The binder covers a surface made largely of loops, together with part of a helix and the edges of nearby strands, on an actinomycete 3-hydroxyacyl-[acyl-carrier-protein] dehydratase. Acidic side chains and arginine share this surface with the hydrophobic end of the chain.

Target sequence: MTQLDRVESLVEGERATAVRHVPHTLQVFESHFPRFPVLPGVMIIEDLVEVANLVLGDGPWRLAGASRVRYRHFVRPGDVLRLDVDVTSRSAGTATCTATAKVDGRTVTTVRTLSLHRVETGEFL

The binder is a nanobody of 119 residues, which starts as: EVQLVESGGGLVKPGGSLRLSCAASGFNFSLYTMAWFRQAPGKEREFVSKIDSDGNTEYADSVKGRFTISRDNAKNSLYLQMNSLRAEDTAVYYCARLNYYLGRLLIIWGQGTLVTVSS

Predicted structure:
């Protein structure tokens, strides 16, 4: 769950669109839910944070909060997520974005405010 | 497409000063941590200084108080002001773009500029 399958567009610092396939083989579907497998909303948020890291650069950027999250439709094994992240503000190691996820052109998740903060590593090669 | 081109190297006497420049293109310069590294003959490439997108700086102990890193985002340029130069500062100096992405440090290097400190 740590990699996007394809980046469709990227405007550095502004917005990105990426694609992620939902594999049938995810272990989470064994327990969530055996007779009705669905991708947990938290995993959709994780995918959106990965796209945010792509657009924000100079990371790593970690989730600080998400507000007005709406899960409009279930996401199931085999679905292809189209993930859109737009940066709305950025200053001093913090950023806010709006985000949407779609399946087959239908919006399945919206996040009005996806808040991130940059974590200093100090690491270099 | 991404390019980092260093300039300003040369021969200077001990105690002298030089100012290195790095012209960046092919990416949004203002979003990235930029750094200087150096490599002396027979030695490993070593960290000199970095400046993040917010302007916070860090220096190797060997250059603190003598070197100053700066950036001009409007000119897509990185600078290193080197004062009180010593013979041990002799090296090829490399401009680098750092990108901390999901637990990995990704580095793009320039070609380098030679600084020689000699009597």
């Amino acid at each position: 769950m740590t990699q996007l399958d394809r980046v469709e567009s990227l405007v550095e610092g502004e917005r990105a669109t990426a694609v992620r396939h939902v594999p049938h083989t995810l272990q989470v579907f064994e327990s969530h839910f055996p007779r009705f497998p669905v991708l947990p909303g938290v995993m959709i948020i994780e995918d959106l944070v990965e796209v945010a890291n792509l657009v924000l650069g100079d990371g790593p950027w970690r989730l600080a909060g998400a507000s007005r999250v709406r899960y409009r439709h279930f996401v199931r094994p085999g679905d292809v997520l189209r993930l859109d992240v737009d940066v709305t503000s950025r200053s001093a190691g913090t950023a806010t974005c709006t985000a949407t996820a779609k399946v087959d052109g239908r919006t399945v998740t919206t996040v009005r405010t996806l808040s991130l903060h940059r974590v200093e590593t100090g690491e270099f090669l | 497409e991404v390019q980092l081109v260093e300039s300003g190297g040369g021969l200077v006497k001990p105690g002298g000063s030089l100012r290195l420049s790095c012209a960046a293109s092919g990416f949004n310069f203002s979003l990235y941590t930029m750094a200087w590294f150096r490599q002396a003959p027979g030695k490993e490439r070593e960290f000199v200084s970095k400046i993040d997108s917010d302007g916070n700086t860090e220096y190797a102990d060997s250059v603190k108080g003598r070197f100053t890193i700066s950036r001009d985002n409007a000119k897509n340029s990185l600078y290193l002001q080197m004062n009180s130069l010593r013979a041990e500062d002799t090296a090829v100096y490399y401009c680098a773009r750092l990108n901390y992405y999901l637990g990995r440090l990704l580095i793009i290097w320039g070609q380098g500029t030679l600084v020689t400190v000699s009597s």

Numbering is sequential along each chain and follows no antibody scheme. Of the binder's three recognition loops, CDR1 meets target Glu12 and Asp58, CDR2 forms salt bridges with target Arg118, and CDR3 reaches from the helix around target Glu50 to the C-terminal tail. There, binder framework residues Phe37 and Phe47 rest against target Phe124.

The structures and binding effects described here may be plausible, but all are computed and none is measured. Each trial makes a substitution in the parent sequence, meaning the best design so far.

## Trial 1: Glu58Lys

Relative to the parent sequence, Glu58Lys is predicted to strengthen the association greatly. The original CDR2 glutamate sits close to target Glu120, pairing like charges. Lysine only grazes target Glu120, Phe124 and Leu125, so the benefit probably comes more from relieving repulsion than from any bond of its own. Elsewhere, binder Lys50 gains a hydrogen bond to the backbone of target Glu123, and binder Leu98 settles against target Phe124. Lys58 is carried forward.

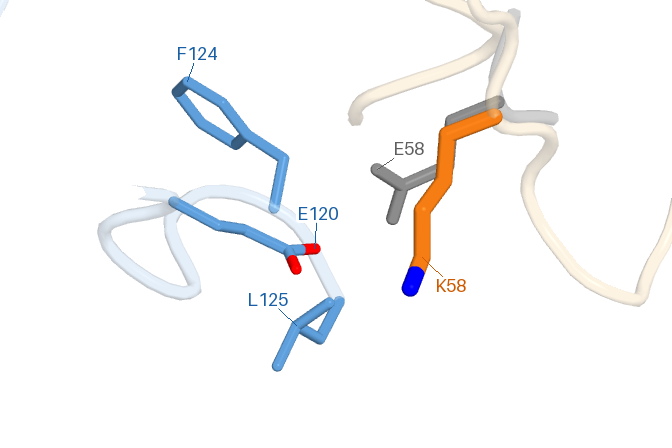
Glu58Lys, with the old side chain in gray, the new one in orange, and target Glu120, Phe124 and Leu125 in blue. Each close-up shows one of several predicted models, with close polar atoms joined by dashes; the discussion ignores those that don't recur across predictions.

## Trial 2: Tyr100Trp

Given Tyr100Trp, the variant is expected to surpass the parent sequence in binding. Either aromatic residue at this CDR3 position lies against target Gly59, Pro60 and Thr121, while its backbone hydrogen-bonds to target Asp58 and Gly59. The unchanged contacts do not explain the gain, although the larger indole ring may cover the same patch more fully. Trp100 joins the parent sequence.

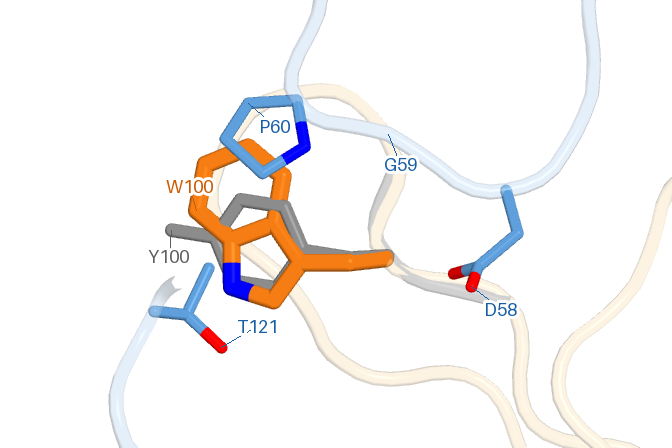
Tyr100Trp beside target Asp58, Gly59, Pro60 and Thr121.

## Trial 3: Asn99Leu

In the model, Asn99Leu seems to disfavor complex formation. Both residues at this CDR3 position merely brush target Gly57 and Asp58. Contacts elsewhere are traded: binder Ser53 gains hydrogen bonding to target Asp58, while binder Leu31 and Tyr32 lose some packing. A hydrophobic side chain may be poorly suited to the neighborhood of a carboxylate, but the direct contacts give no clear cause. Asn99 stays.

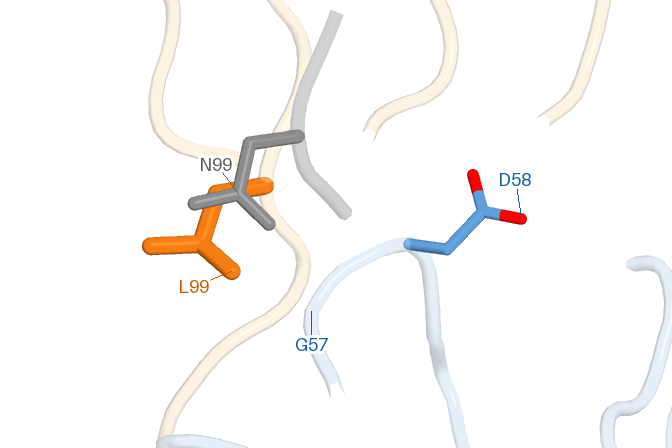
Asn99Leu with target Gly57 and Asp58.

## Trial 4: Ser53Glu

For Ser53Glu, the predicted verdict is a severely impaired binder. The CDR2 serine hydrogen-bonds to target Arg118, whereas the variant cannot be placed reliably on the target. Glutamate might look like a good partner for arginine, but it is much longer than serine, and target Asp58 is also nearby. Crowding and repulsion are both possible causes. The serine is kept.

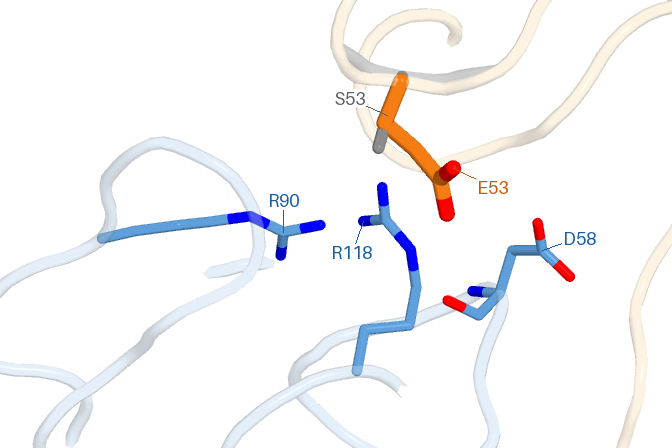
Ser53Glu laid onto the parent's pose, with target Asp58, Arg90 and Arg118.

## Trial 5: Tyr32Leu

Given Tyr32Leu, computed binding drops. In CDR1, the tyrosine hydrogen-bonds to target Glu12 and lies against that residue, Gly57 and Asp58. Leucine, shorter and without a hydroxyl, keeps only the Gly57 contact. The binder also shifts, and its Trp100 loses backbone hydrogen bonds to target Asp58 and Gly59. This suggests that the tyrosine helps seat more than its own loop. Tyr32 remains.

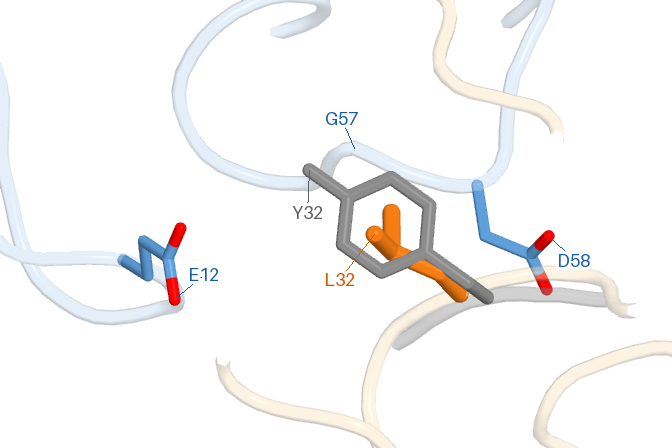
Tyr32Leu with target Glu12, Gly57 and Asp58.

## Trial 6: Leu31Thr

Following Leu31Thr, the complex shows much weaker predicted binding. This CDR1 leucine rests on target Glu12 and Gly13, and its backbone hydrogen-bonds to that of target Asp58. No dependable bound arrangement emerges with threonine. A shorter side chain that branches next to the backbone may fail to supply the packing that holds this stretch in place. The substitution is dropped.

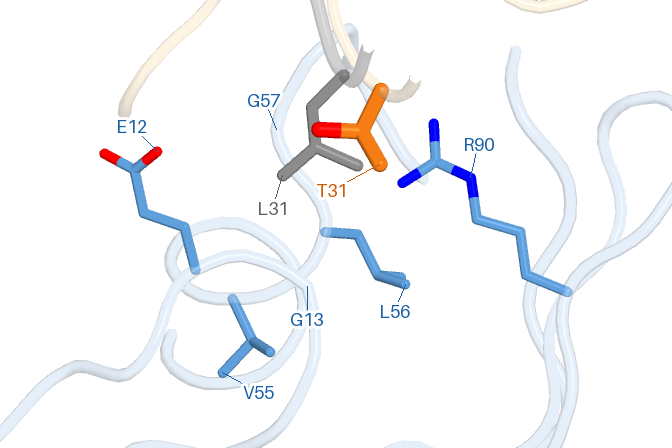
Leu31Thr among target Glu12, Gly13, Val55, Leu56, Gly57 and Arg90.

## Trial 7: Leu102Tyr

Relative to the parent sequence, Leu102Tyr strengthens the modelled association. The CDR3 leucine touches target Gln3 and Glu50. Tyrosine keeps those contacts, reaches target Leu4, and hydrogen-bonds to target Arg20 and Asp47, while its backbone bonds to Glu50. A ring tipped with a hydroxyl appears to suit a site that offers both packing and charged partners.

Other contacts rearrange too. Binder Lys50, for example, exchanges its bond to the backbone of target Glu123 for a salt bridge with target Glu120. Tyr102 is carried forward.

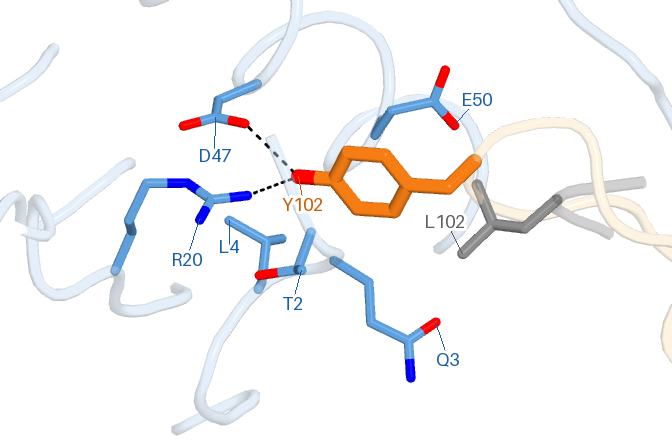
Leu102Tyr with target Gln3, Leu4, Arg20, Asp47 and Glu50.

## Trial 8: Leu31Ser

Given Leu31Ser, the variant is expected to fall far short of the parent sequence in binding. The leucine now lies against target Glu12, with its backbone bonded to target Asp58 and Arg90. Serine could in principle make the same backbone bonds, yet the variant finds no convincing position on the target. As with threonine, lost side-chain packing may leave those bonds unsupported. Leu31 is retained.

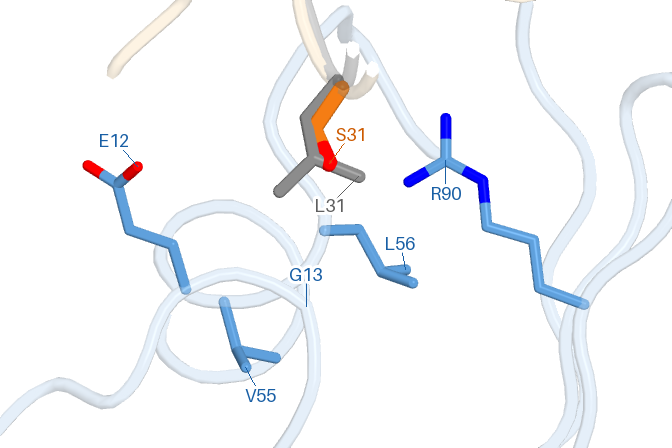
Leu31Ser beside target Glu12, Gly13, Val55, Leu56 and Arg90.

## Trial 9: Tyr102Ile

Relative to the parent sequence, Tyr102Ile is predicted to disfavor complex formation strongly. Isoleucine makes only a glancing contact with target Glu50, giving up the tyrosine's packing against target Gln3 and Leu4 and its hydrogen bonds to Arg20, Asp47 and Glu50. Since leucine also fares worse than tyrosine here, hydrophobicity alone seems a poor replacement for reach and a polar tip. Tyr102 stays.

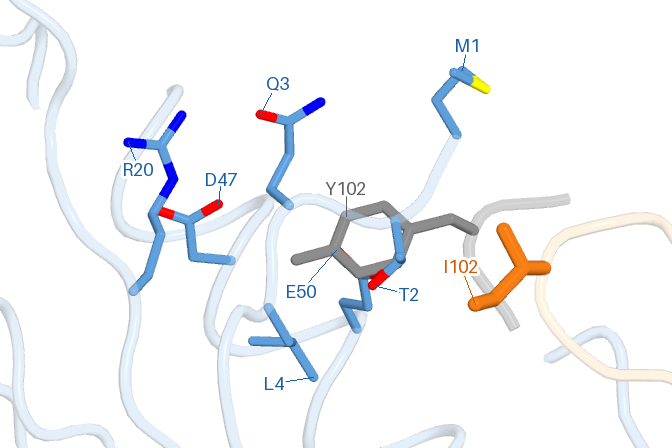
Tyr102Ile with target Gln3, Leu4, Arg20, Asp47 and Glu50.

## Trial 10: Ser53Thr

The computed verdict on Ser53Thr is a much poorer binder. In the current parent sequence, the serine sits within a hydrogen-bond network involving target Asp58, Arg90 and Arg118. Threonine preserves the hydroxyl and adds only a methyl group, but yields no trustworthy complex. Together with the glutamate result, this suggests a site with little spare room. Ser53 is kept.

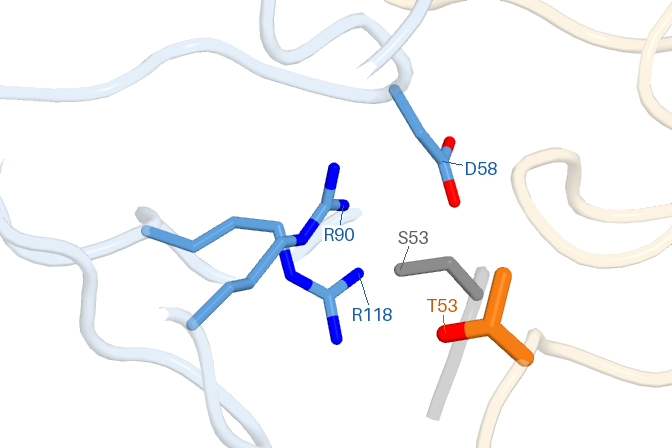
Ser53Thr with target Asp58, Arg90 and Arg118.

## Trial 11: Asn99Gln

Given Asn99Gln, predicted binding stays about level. The asparagine by now rests against target Gly57 and Asp58. The longer glutamine skims these residues as well as target Asn53 and Leu54. Because glutamine is tolerated where leucine carries a cost, a polar amide may matter more here than exact length. With no clear gain, the parent sequence is unchanged.

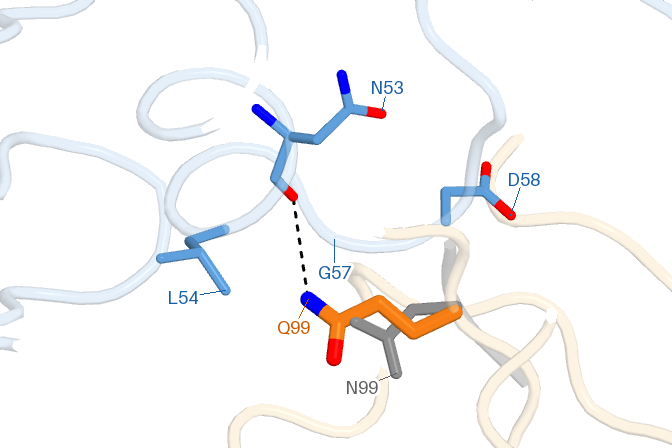
Asn99Gln near target Asn53, Leu54, Gly57 and Asp58.

## Trial 12: Asn28Thr

Following Asn28Thr, the modelled complex shows essentially unchanged binding. Both residues at this CDR1 position touch target Glu12 and bond to it through their backbone. Threonine adds a side-chain hydrogen bond to the same glutamate. Such a bond may bring little net benefit, since both partners could otherwise bond to water. Asn28 remains.

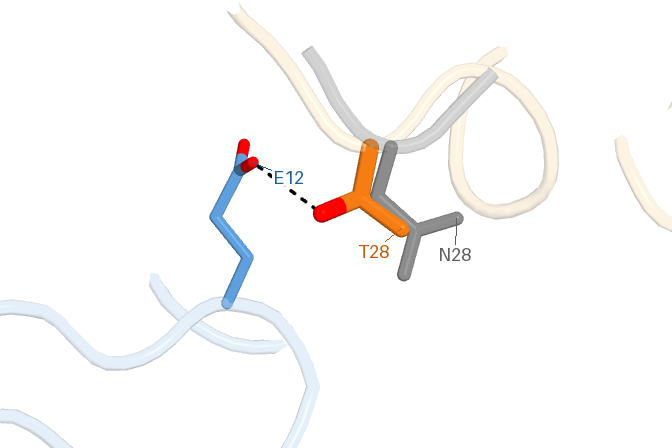
Asn28Thr next to target Glu12.

## Trial 13: Leu31Phe

Relative to the parent sequence, Leu31Phe greatly weakens the predicted association. Leucine offers packing against target Glu12 and backbone bonds to target Asp58 and Arg90, while the phenylalanine variant has no reliable placement to compare. With small polar residues and a large hydrophobic one all faring badly, the likely requirement is leucine's particular size and shape. The substitution is discarded.

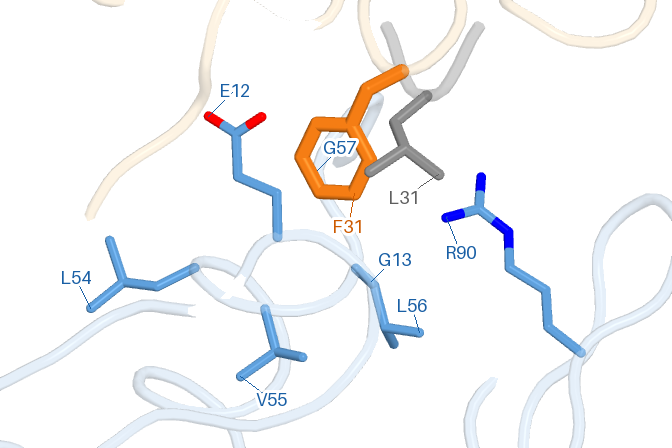
Leu31Phe among target Glu12, Gly13, Leu54, Val55, Leu56, Gly57 and Arg90.

## Trial 14: Lys50Ala

With Lys50Ala, the variant is expected to bind less well than the parent sequence. The CDR2 lysine forms a salt bridge with target Glu120 and lies along target Phe124. Alanine does neither and scarcely reaches target Leu125. Binder Phe37 and Phe47 also lose contact with Phe124, although Phe47 picks up Leu125. The lysine's charge and length may together help position the target's tail. Lys50 stays.

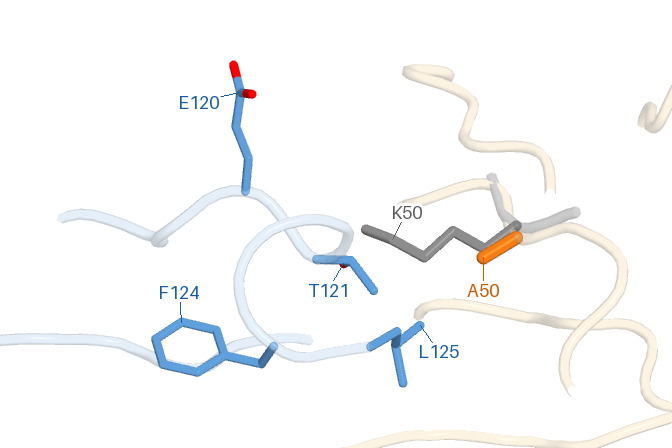
Lys50Ala with target Glu120, Thr121, Phe124 and Leu125.

## Trial 15: Leu98Tyr

In the prediction, Leu98Tyr seems to disfavor complex formation sharply. The CDR3 leucine sits against target Phe124, whereas tyrosine makes only faint contact with target Asp58, Arg118 and Thr121. The binder moves, its Phe37 and Phe47 leave target Phe124, and its Leu31 loses the backbone bond to target Asp58. The larger, more polar ring probably does not fit the hydrophobic cluster, and new packing elsewhere does not compensate. Leu98 is retained.

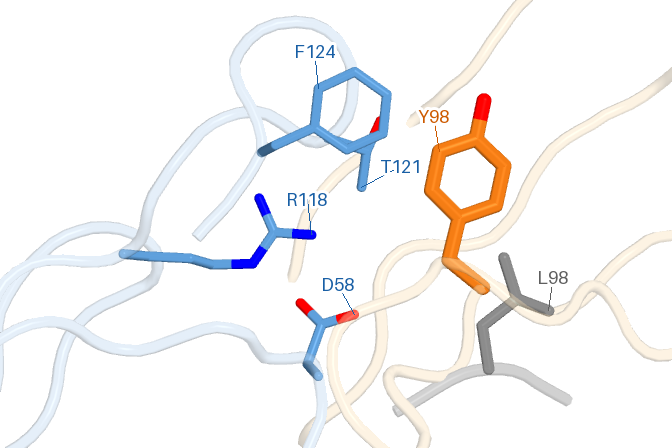
Leu98Tyr with target Asp58, Arg118, Thr121 and Phe124.

## The resulting design

The best design combines Glu58Lys + Tyr100Trp + Leu102Tyr. It is predicted to bind far better than the starting nanobody, with moderate confidence in the modelled interface.

Final sequence: EVQLVESGGGLVKPGGSLRLSCAASGFNFSLYTMAWFRQAPGKEREFVSKIDSDGNTKYADSVKGRFTISRDNAKNSLYLQMNSLRAEDTAVYYCARLNWYYGRLLIIWGQGTLVTVSS

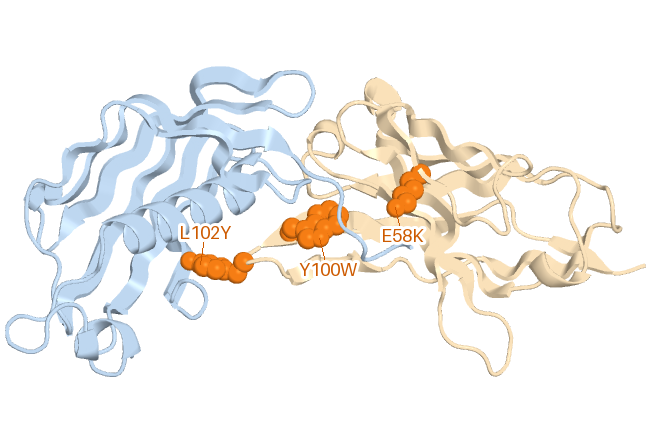
The whole final complex, with the target in pale blue, the binder in pale orange, and binder Lys58, Trp100 and Tyr102 as orange spheres.

The predictions favor a binder that surrounds target Asp58 with hydrogen bonds from its Leu31, Thr33, Ser53 and Trp100, many made through the backbone. Flanking these, binder Tyr32 bonds to target Glu12, and binder Asp52 and Asp54 pair with target Arg118. In CDR3, the preferred residues are tryptophan at 100, over target Gly59 and Pro60, and tyrosine at 102, reaching target Arg20 and Asp47.

At the tail, the models favor enclosing target Phe124 with binder Phe37, Phe47, Leu98, Trp100 and Leu105. Near target Glu120, they prefer lysine at binder positions 50 and 58, the first for a salt bridge and the second apparently to avoid repulsion.

Binder positions 28 and 99 tolerate the similar polar residues tried. The changes predicted to be worth avoiding are enlarging Ser53 or Leu98, making Leu31 smaller or bulkier, shortening Lys50, placing an acid at 58 or a leucine at 99, and exchanging Tyr32 or Tyr102 for an aliphatic side chain.